A minibinder against octopus profilin

A phenylalanine on a strand of octopus profilin lay at the centre of the site addressed by this 63-residue minibinder. All structures and binding outcomes here were predicted by a model, and none was measured in an assay.

Target sequence: MSWEDWGRCLKETQTGAIAANECGIYSLEGLPWYTSNKQLDSETVKELAKVFSDASVCSVMYRGSKYFKIQIDENMAKFKCSERGLVVGLGNGFILVAETDGPSNPLCNCVVALNHVLQALNNAQIGQ

Starting binder: NKYDLEAAREDLREHLEMFIEDIERVMRSGDSPEEKRRKILTLIDEFSGFVRIAIRAFLLSNQ

Predicted complex (target, then binder):
Amino acid sequence: MSWEDWGRCLKETQTGAIAANECGIYSLEGLPWYTSNKQLDSETVKELAKVFSDASVCSVMYRGSKYFKIQIDENMAKFKCSERGLVVGLGNGFILVAETDGPSNPLCNCVVALNHVLQALNNAQIGQ
Amino acid sequence: NKYDLEAAREDLREHLEMFIEDIERVMRSGDSPEEKRRKILTLIDEFSGFVRIAIRAFLLSNQ
Repeated sequence: MSWEDWGRCLKETQTGAIAANECGIYSLEGLPWYTSNKQLDSETVKELAKVFSDASVCSVMYRGSKYFKIQIDENMAKFKCSERGLVVGLGNGFILVAETDGPSNPLCNCVVALNHVLQALNNAQIGQ
Repeated sequence: NKYDLEAAREDLREHLEMFIEDIERVMRSGDSPEEKRRKILTLIDEFSGFVRIAIRAFLLSNQ
């Protein structure tokens, strides 16, 4: 599958439900492998990745807005800024970023779509 | 030092303001009563998630 194909998998679940409005796939160093919108700078990508290793990080600045961490486990972090949502996935050698702009794109669909891509890319050892 | 009382207080205050505004927006919407209930329960769950994360970070930073 191409990187654009993986981007499409972040924007729509396997059952066809609308998920992320915008998404991106980056190396751990912040190099873009795919972006649906303006790419994040490498420092932002590294700060998103740092959320998984530093429990003192309770919020992030993302595209000029403060997002609050509302849930995290070993490989997925969920953030909210009012109606806007952000889900970050930490893979083996890569970072997935999926954002929503409001109630028409519920965060739960982003979680489902992102988890699918995360598992698929890890199983394919893409970031190795 | 990393997540002191002032940081936790400011984050909780900022998120609480957003949470209240979000609740008010849902209540004023044209959604059905059942959809309003679903959205409000989701907002409560999300706010609770942040509160747990912030308080835990504060407690771990001050042990």

At the start, the binder's D11, E14, H15 and M18 on helix 1, and F50 on helix 2, surrounded that phenylalanine, target F68. Binder I53 rested against target C58, K69, I70 and Q71. Salt bridges joined binder D11 and E14 to target K66, binder R25 to target E83, and binder E46 to target K80. A script chose the binder edits, and each design was built on and compared with the incumbent, the best design so far.

The binder bearing E46->M, on helix 2, was predicted to engage the target less tightly than the starting design. Methionine still lay against target I70 and K80 but could not pair with the lysine's charge. A new salt bridge from binder D22 to that lysine apparently did not compensate in this setting, and the edit was dropped.

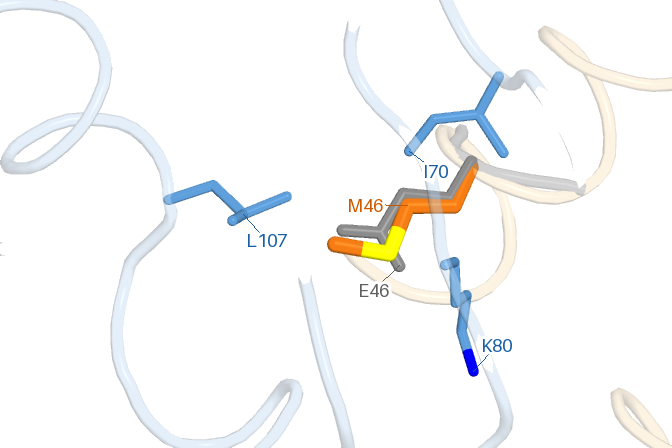
E46->M beside target I70, K80 and L107, with the old side chain gray, the new one orange and target residues blue. In every panel, a dashed line is a polar contact in that particular model; the text goes by what most predictions agree on, which may be fewer bonds.

In the next design, D22->E + K39->E left predicted binding about the same and was not kept. The longer acid on helix 1 traded a hydrogen bond to target S82 for one to the backbone of target E83, but approached that residue's negative charge, perhaps cancelling any benefit. Binder position 39, on helix 2, made no lasting contact either way.

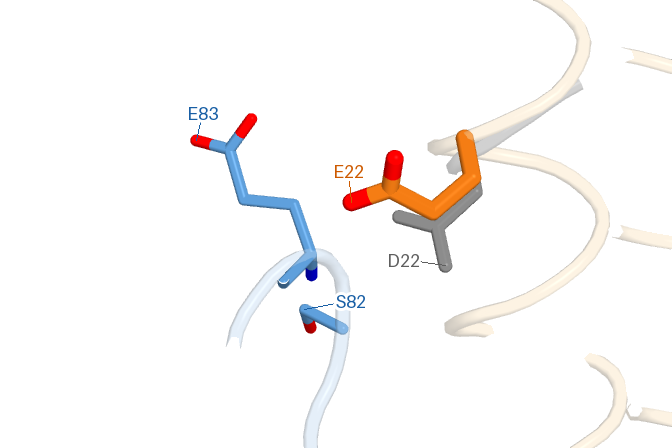
D22->E with target S82 and E83.

The modeled complex suggested that E14->S + A57->G loosened binding, so the incumbent stayed. Serine lost the salt bridge to target K66 and only grazed target F68, while glycine on helix 2 gave up faint contacts with target S56 and C58. The serine seemed the likelier cause, but neither edit was tried alone.

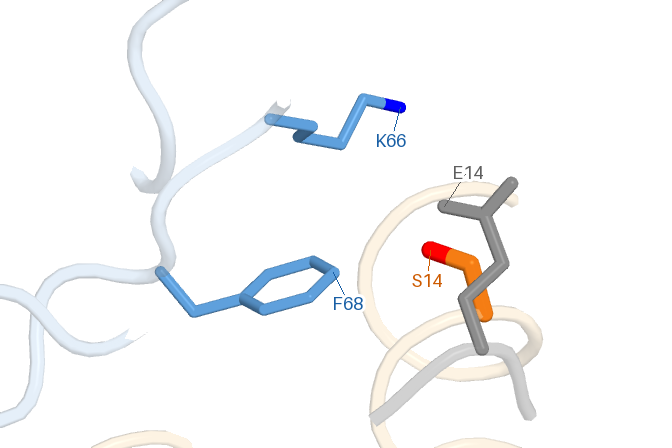
E14->S with target K66 and F68.

H15->M was flagged as a predicted affinity gain and was carried forward. Both side chains leaned on target F68, but flexible, nonpolar methionine may have fitted the aromatic ring better than polar histidine. Elsewhere, binder M18 reached target S82 and binder A57 settled against target S56.

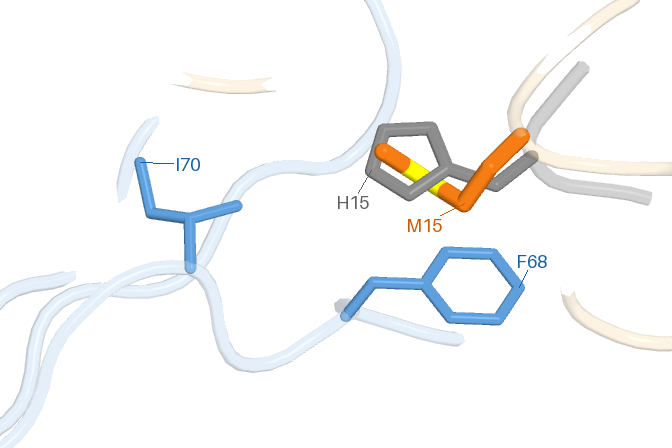
H15->M with target F68 and I70.

For D11->L + M15->L, predicted affinity was classed as severely compromised, and both edits were discarded. The model could no longer place the binder reliably, so no new contacts could be read. Both original residues had touched target F68, and the aspartate had also paired with target K66. Losing that charge or crowding the ring with branched leucines could have been responsible.

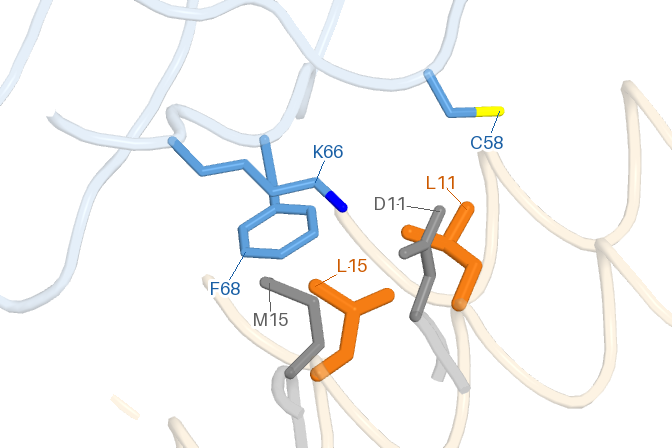
D11->L + M15->L with target C58, K66 and F68.

The binder bearing N1->Y + G49->I was expected to hold the target less tightly than the incumbent and was set aside. The tyrosine, in the opening loop, gained a backbone hydrogen bond to target S56, and the isoleucine pressed on target I70, which glycine had only skimmed. However, binder I53 lost target Q71, hinting that the added bulk displaced helix 2.

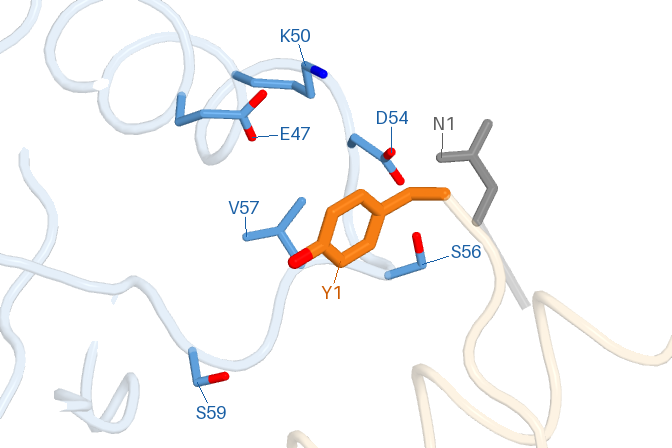
N1->Y with target E47, K50, D54, S56, V57 and S59.

In the binder's opening loop, Y3->L reduced predicted binding and was rejected. Tyrosine had rested on target C58, whereas leucine found no stable partner, and binder I53 also lost touch with that cysteine. Nonpolar character alone seemed insufficient without the reach or flat face of the ring.

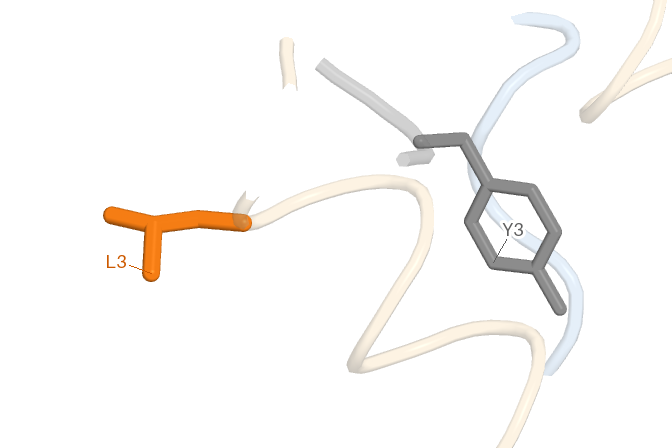
Y3->L, with the old binder laid onto the new pose and no target residue near enough to draw.

The modeled complex suggested that M18->F tightened binding, and this design became the incumbent. Methionine had touched target F68, C81 and S82, and the new ring on helix 1 retained F68 and S82. No contact was added, so the gain may have come from a more rigid, aromatic side chain meeting the target's own ring.

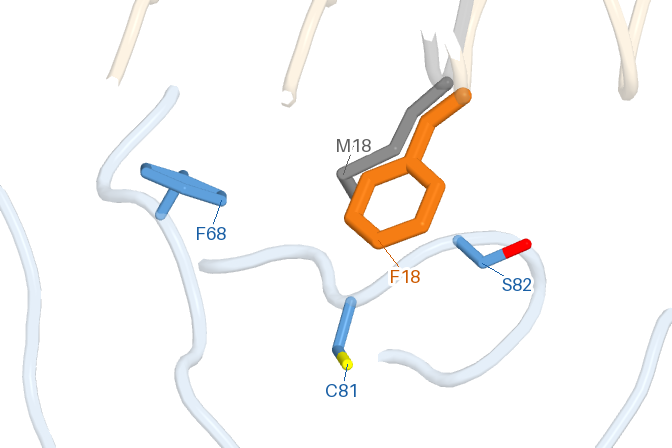
M18->F with target F68, C81 and S82.

E21->D was flagged as making little difference to predicted affinity and was not adopted. Neither acid at this helix 1 position held a steady contact with the target, and the charge was unchanged.

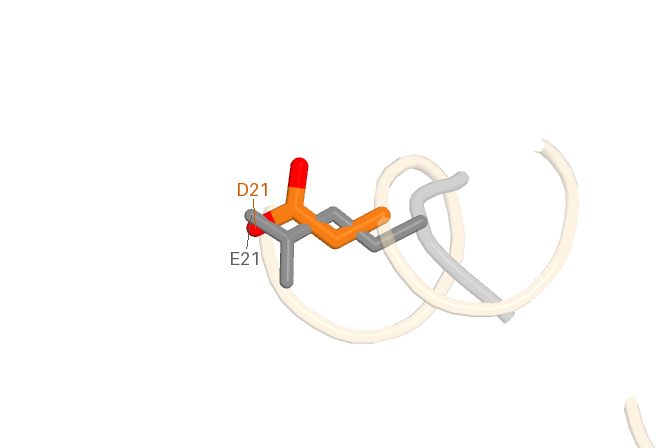
E21->D, with no target residue near enough to draw.

For Y3->E, computed affinity was classed as compromised, and tyrosine stayed. Like leucine before it, glutamate lost the loop's contact with target C58. That a nonpolar and a charged replacement both fell short suggested that the tyrosine's shape mattered.

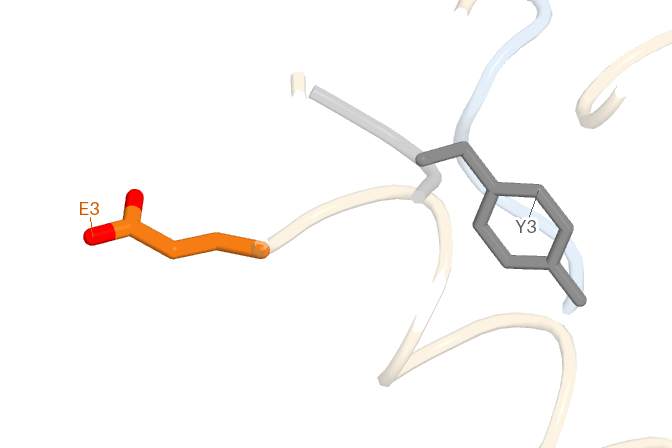
Y3->E, with the old binder laid onto the new pose and no target residue near enough to draw.

The binder bearing E46->M + L60->V was predicted to engage the target about as tightly as the incumbent, which remained. Methionine again lay against target I70 and K80 while binder D22 took over the salt bridge. Valine, near the end of helix 2, only brushed target A55 and S56. The earlier cost of E46->M was not seen, but either the valine or the intervening helix 1 edits could have accounted for that.

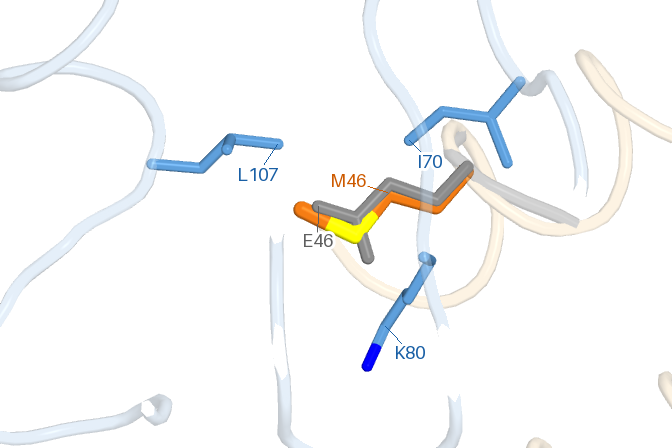
E46->M with target I70, K80 and L107.

In the next design, F50->L sharply reduced predicted binding and was dropped. Leucine kept the contact with target F68 and even added target I70, so the contacts did not explain the loss. Possibly the broad aromatic ring supported the cluster around target F68, or the binder's own helices, in a way leucine could not.

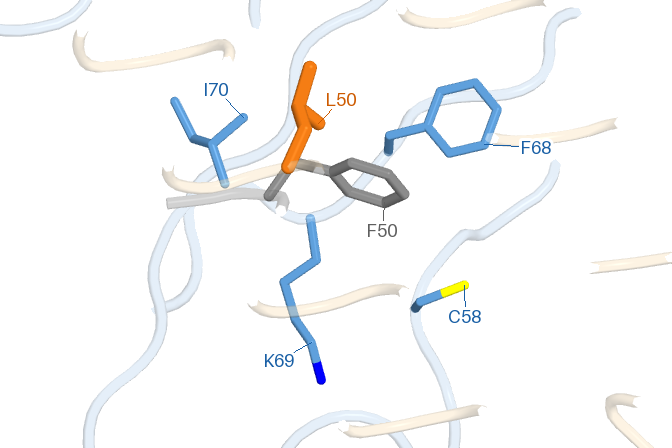
F50->L with target C58, F68, K69 and I70.

The modeled complex suggested that R56->H left binding essentially unchanged, and it was not retained. Arginine and histidine at this helix 2 position both merely skimmed target A55, so there was probably little to lose.

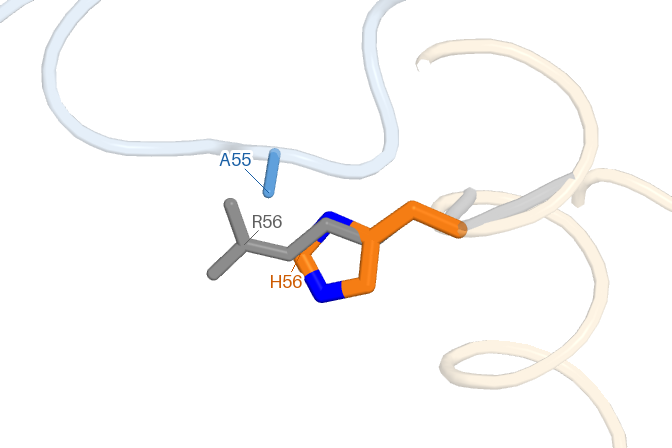
R56->H with target A55.

I53->K was flagged as a large predicted affinity loss and was rejected. Isoleucine had nestled among target C58, K69, I70 and Q71, whereas lysine kept only K69. The edit removed a branched, nonpolar side chain from a snug spot and put a positive charge near a target lysine, both plausible costs.

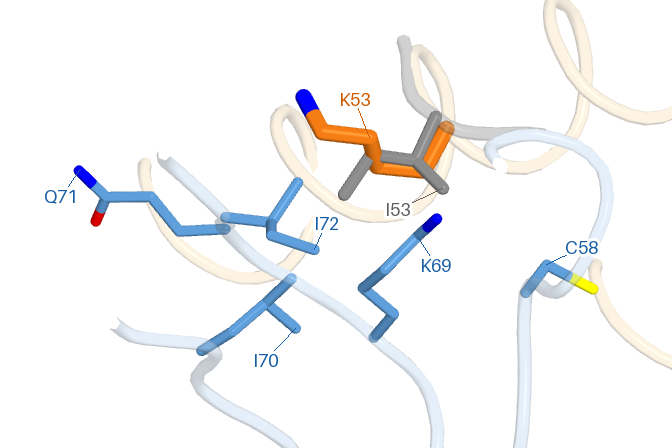
I53->K with target C58, K69, I70, Q71 and I72.

For L43->Y + E46->M, predicted affinity was classed as improved, and both helix 2 edits were carried forward. Tyrosine lightly touched target K80, where leucine had made no steady contact. Methionine kept target I70 and K80 and now also reached target L107, extending the nonpolar contact. Binder D22 again bridged to target K80, as in both earlier M46 designs, so that bridge alone could not explain the gain. The tyrosine may have steered methionine toward target L107, although it was never tried alone.

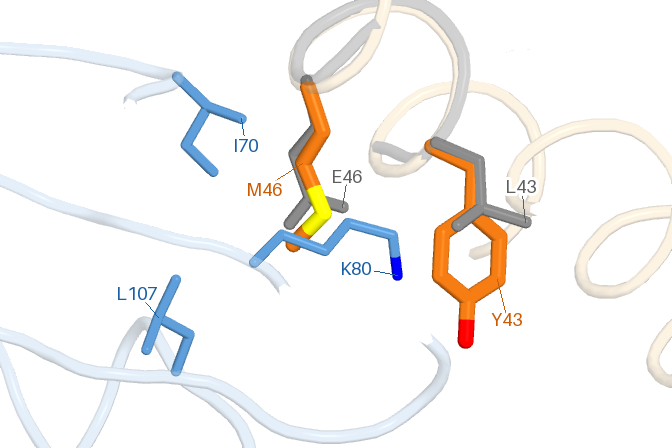
L43->Y + E46->M with target I70, K80 and L107.

The binder bearing L41->A was expected to hold the target about as tightly as the incumbent and was not kept. Neither side chain at this helix 2 position steadily met the target, which probably explained the tolerance.

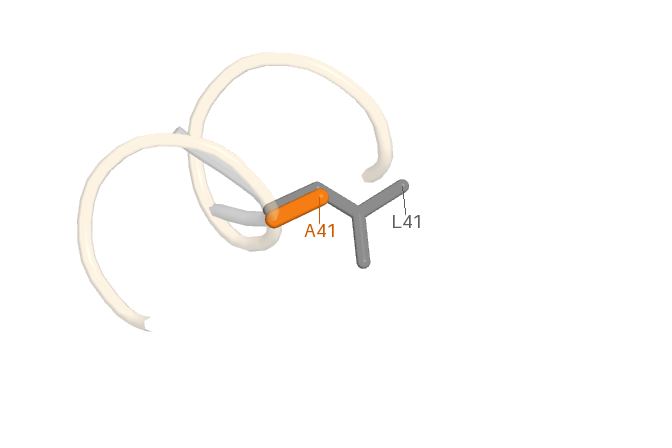
L41->A, with no target residue near enough to draw.

In the next design, G49->T reduced predicted binding, and glycine stayed. Threonine pressed against target I70 while binder I53 lost target Q71, just as in the design containing G49->I. The repeat suggested that a branched side chain here kept helix 2 from seating closely on the strand.

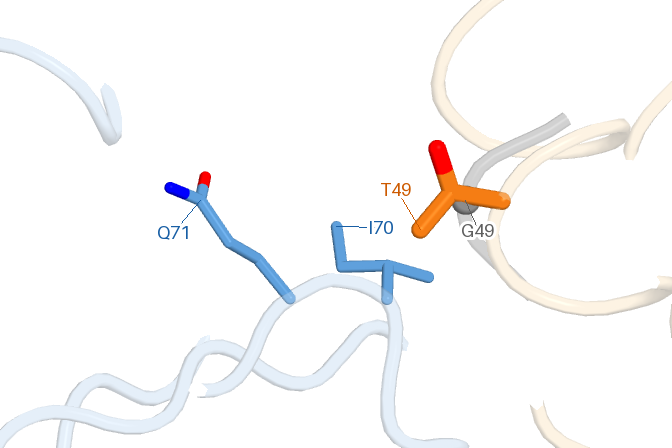
G49->T with target I70 and Q71.

The best design overall carried H15->M + M18->F + L43->Y + E46->M. It was predicted to bind far better than the start, with a confidently modeled interface.

Final binder: NKYDLEAAREDLREMLEFFIEDIERVMRSGDSPEEKRRKILTYIDMFSGFVRIAIRAFLLSNQ

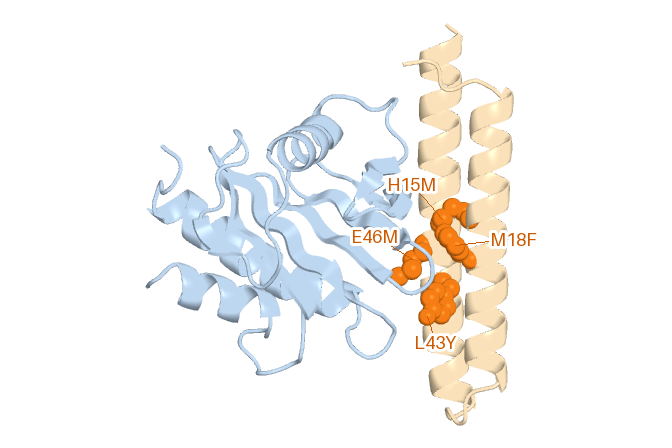
The whole final complex, with the target pale blue, the binder pale orange and side chains that differ from the start as orange spheres.

The predictions favored a nonpolar, partly aromatic cluster around target F68, supplied by binder M15, F18 and F50. They also favored isoleucine at binder position 53, against target C58 and K69 through Q71, and tyrosine at binder position 3, against target C58. Binder M46 came out ahead only alongside Y43, when it spanned target I70, K80 and L107. Around these contacts, the favored design matched charges, pairing binder D11 with target K66, binder D22 with target K80, and binder R25 with target E83.

On the binder, the predictions argued most strongly against leucine at 50, lysine at 53, and leucines at 11 and 15 together. They also disfavored branched side chains in place of G49, removing the ring at 3, and trimming 14 and 57 together. The edits at 21, 41 and 56 made little predicted difference. In the models, this target preferred closely fitted nonpolar side chains on its strands, bordered by complementary charges.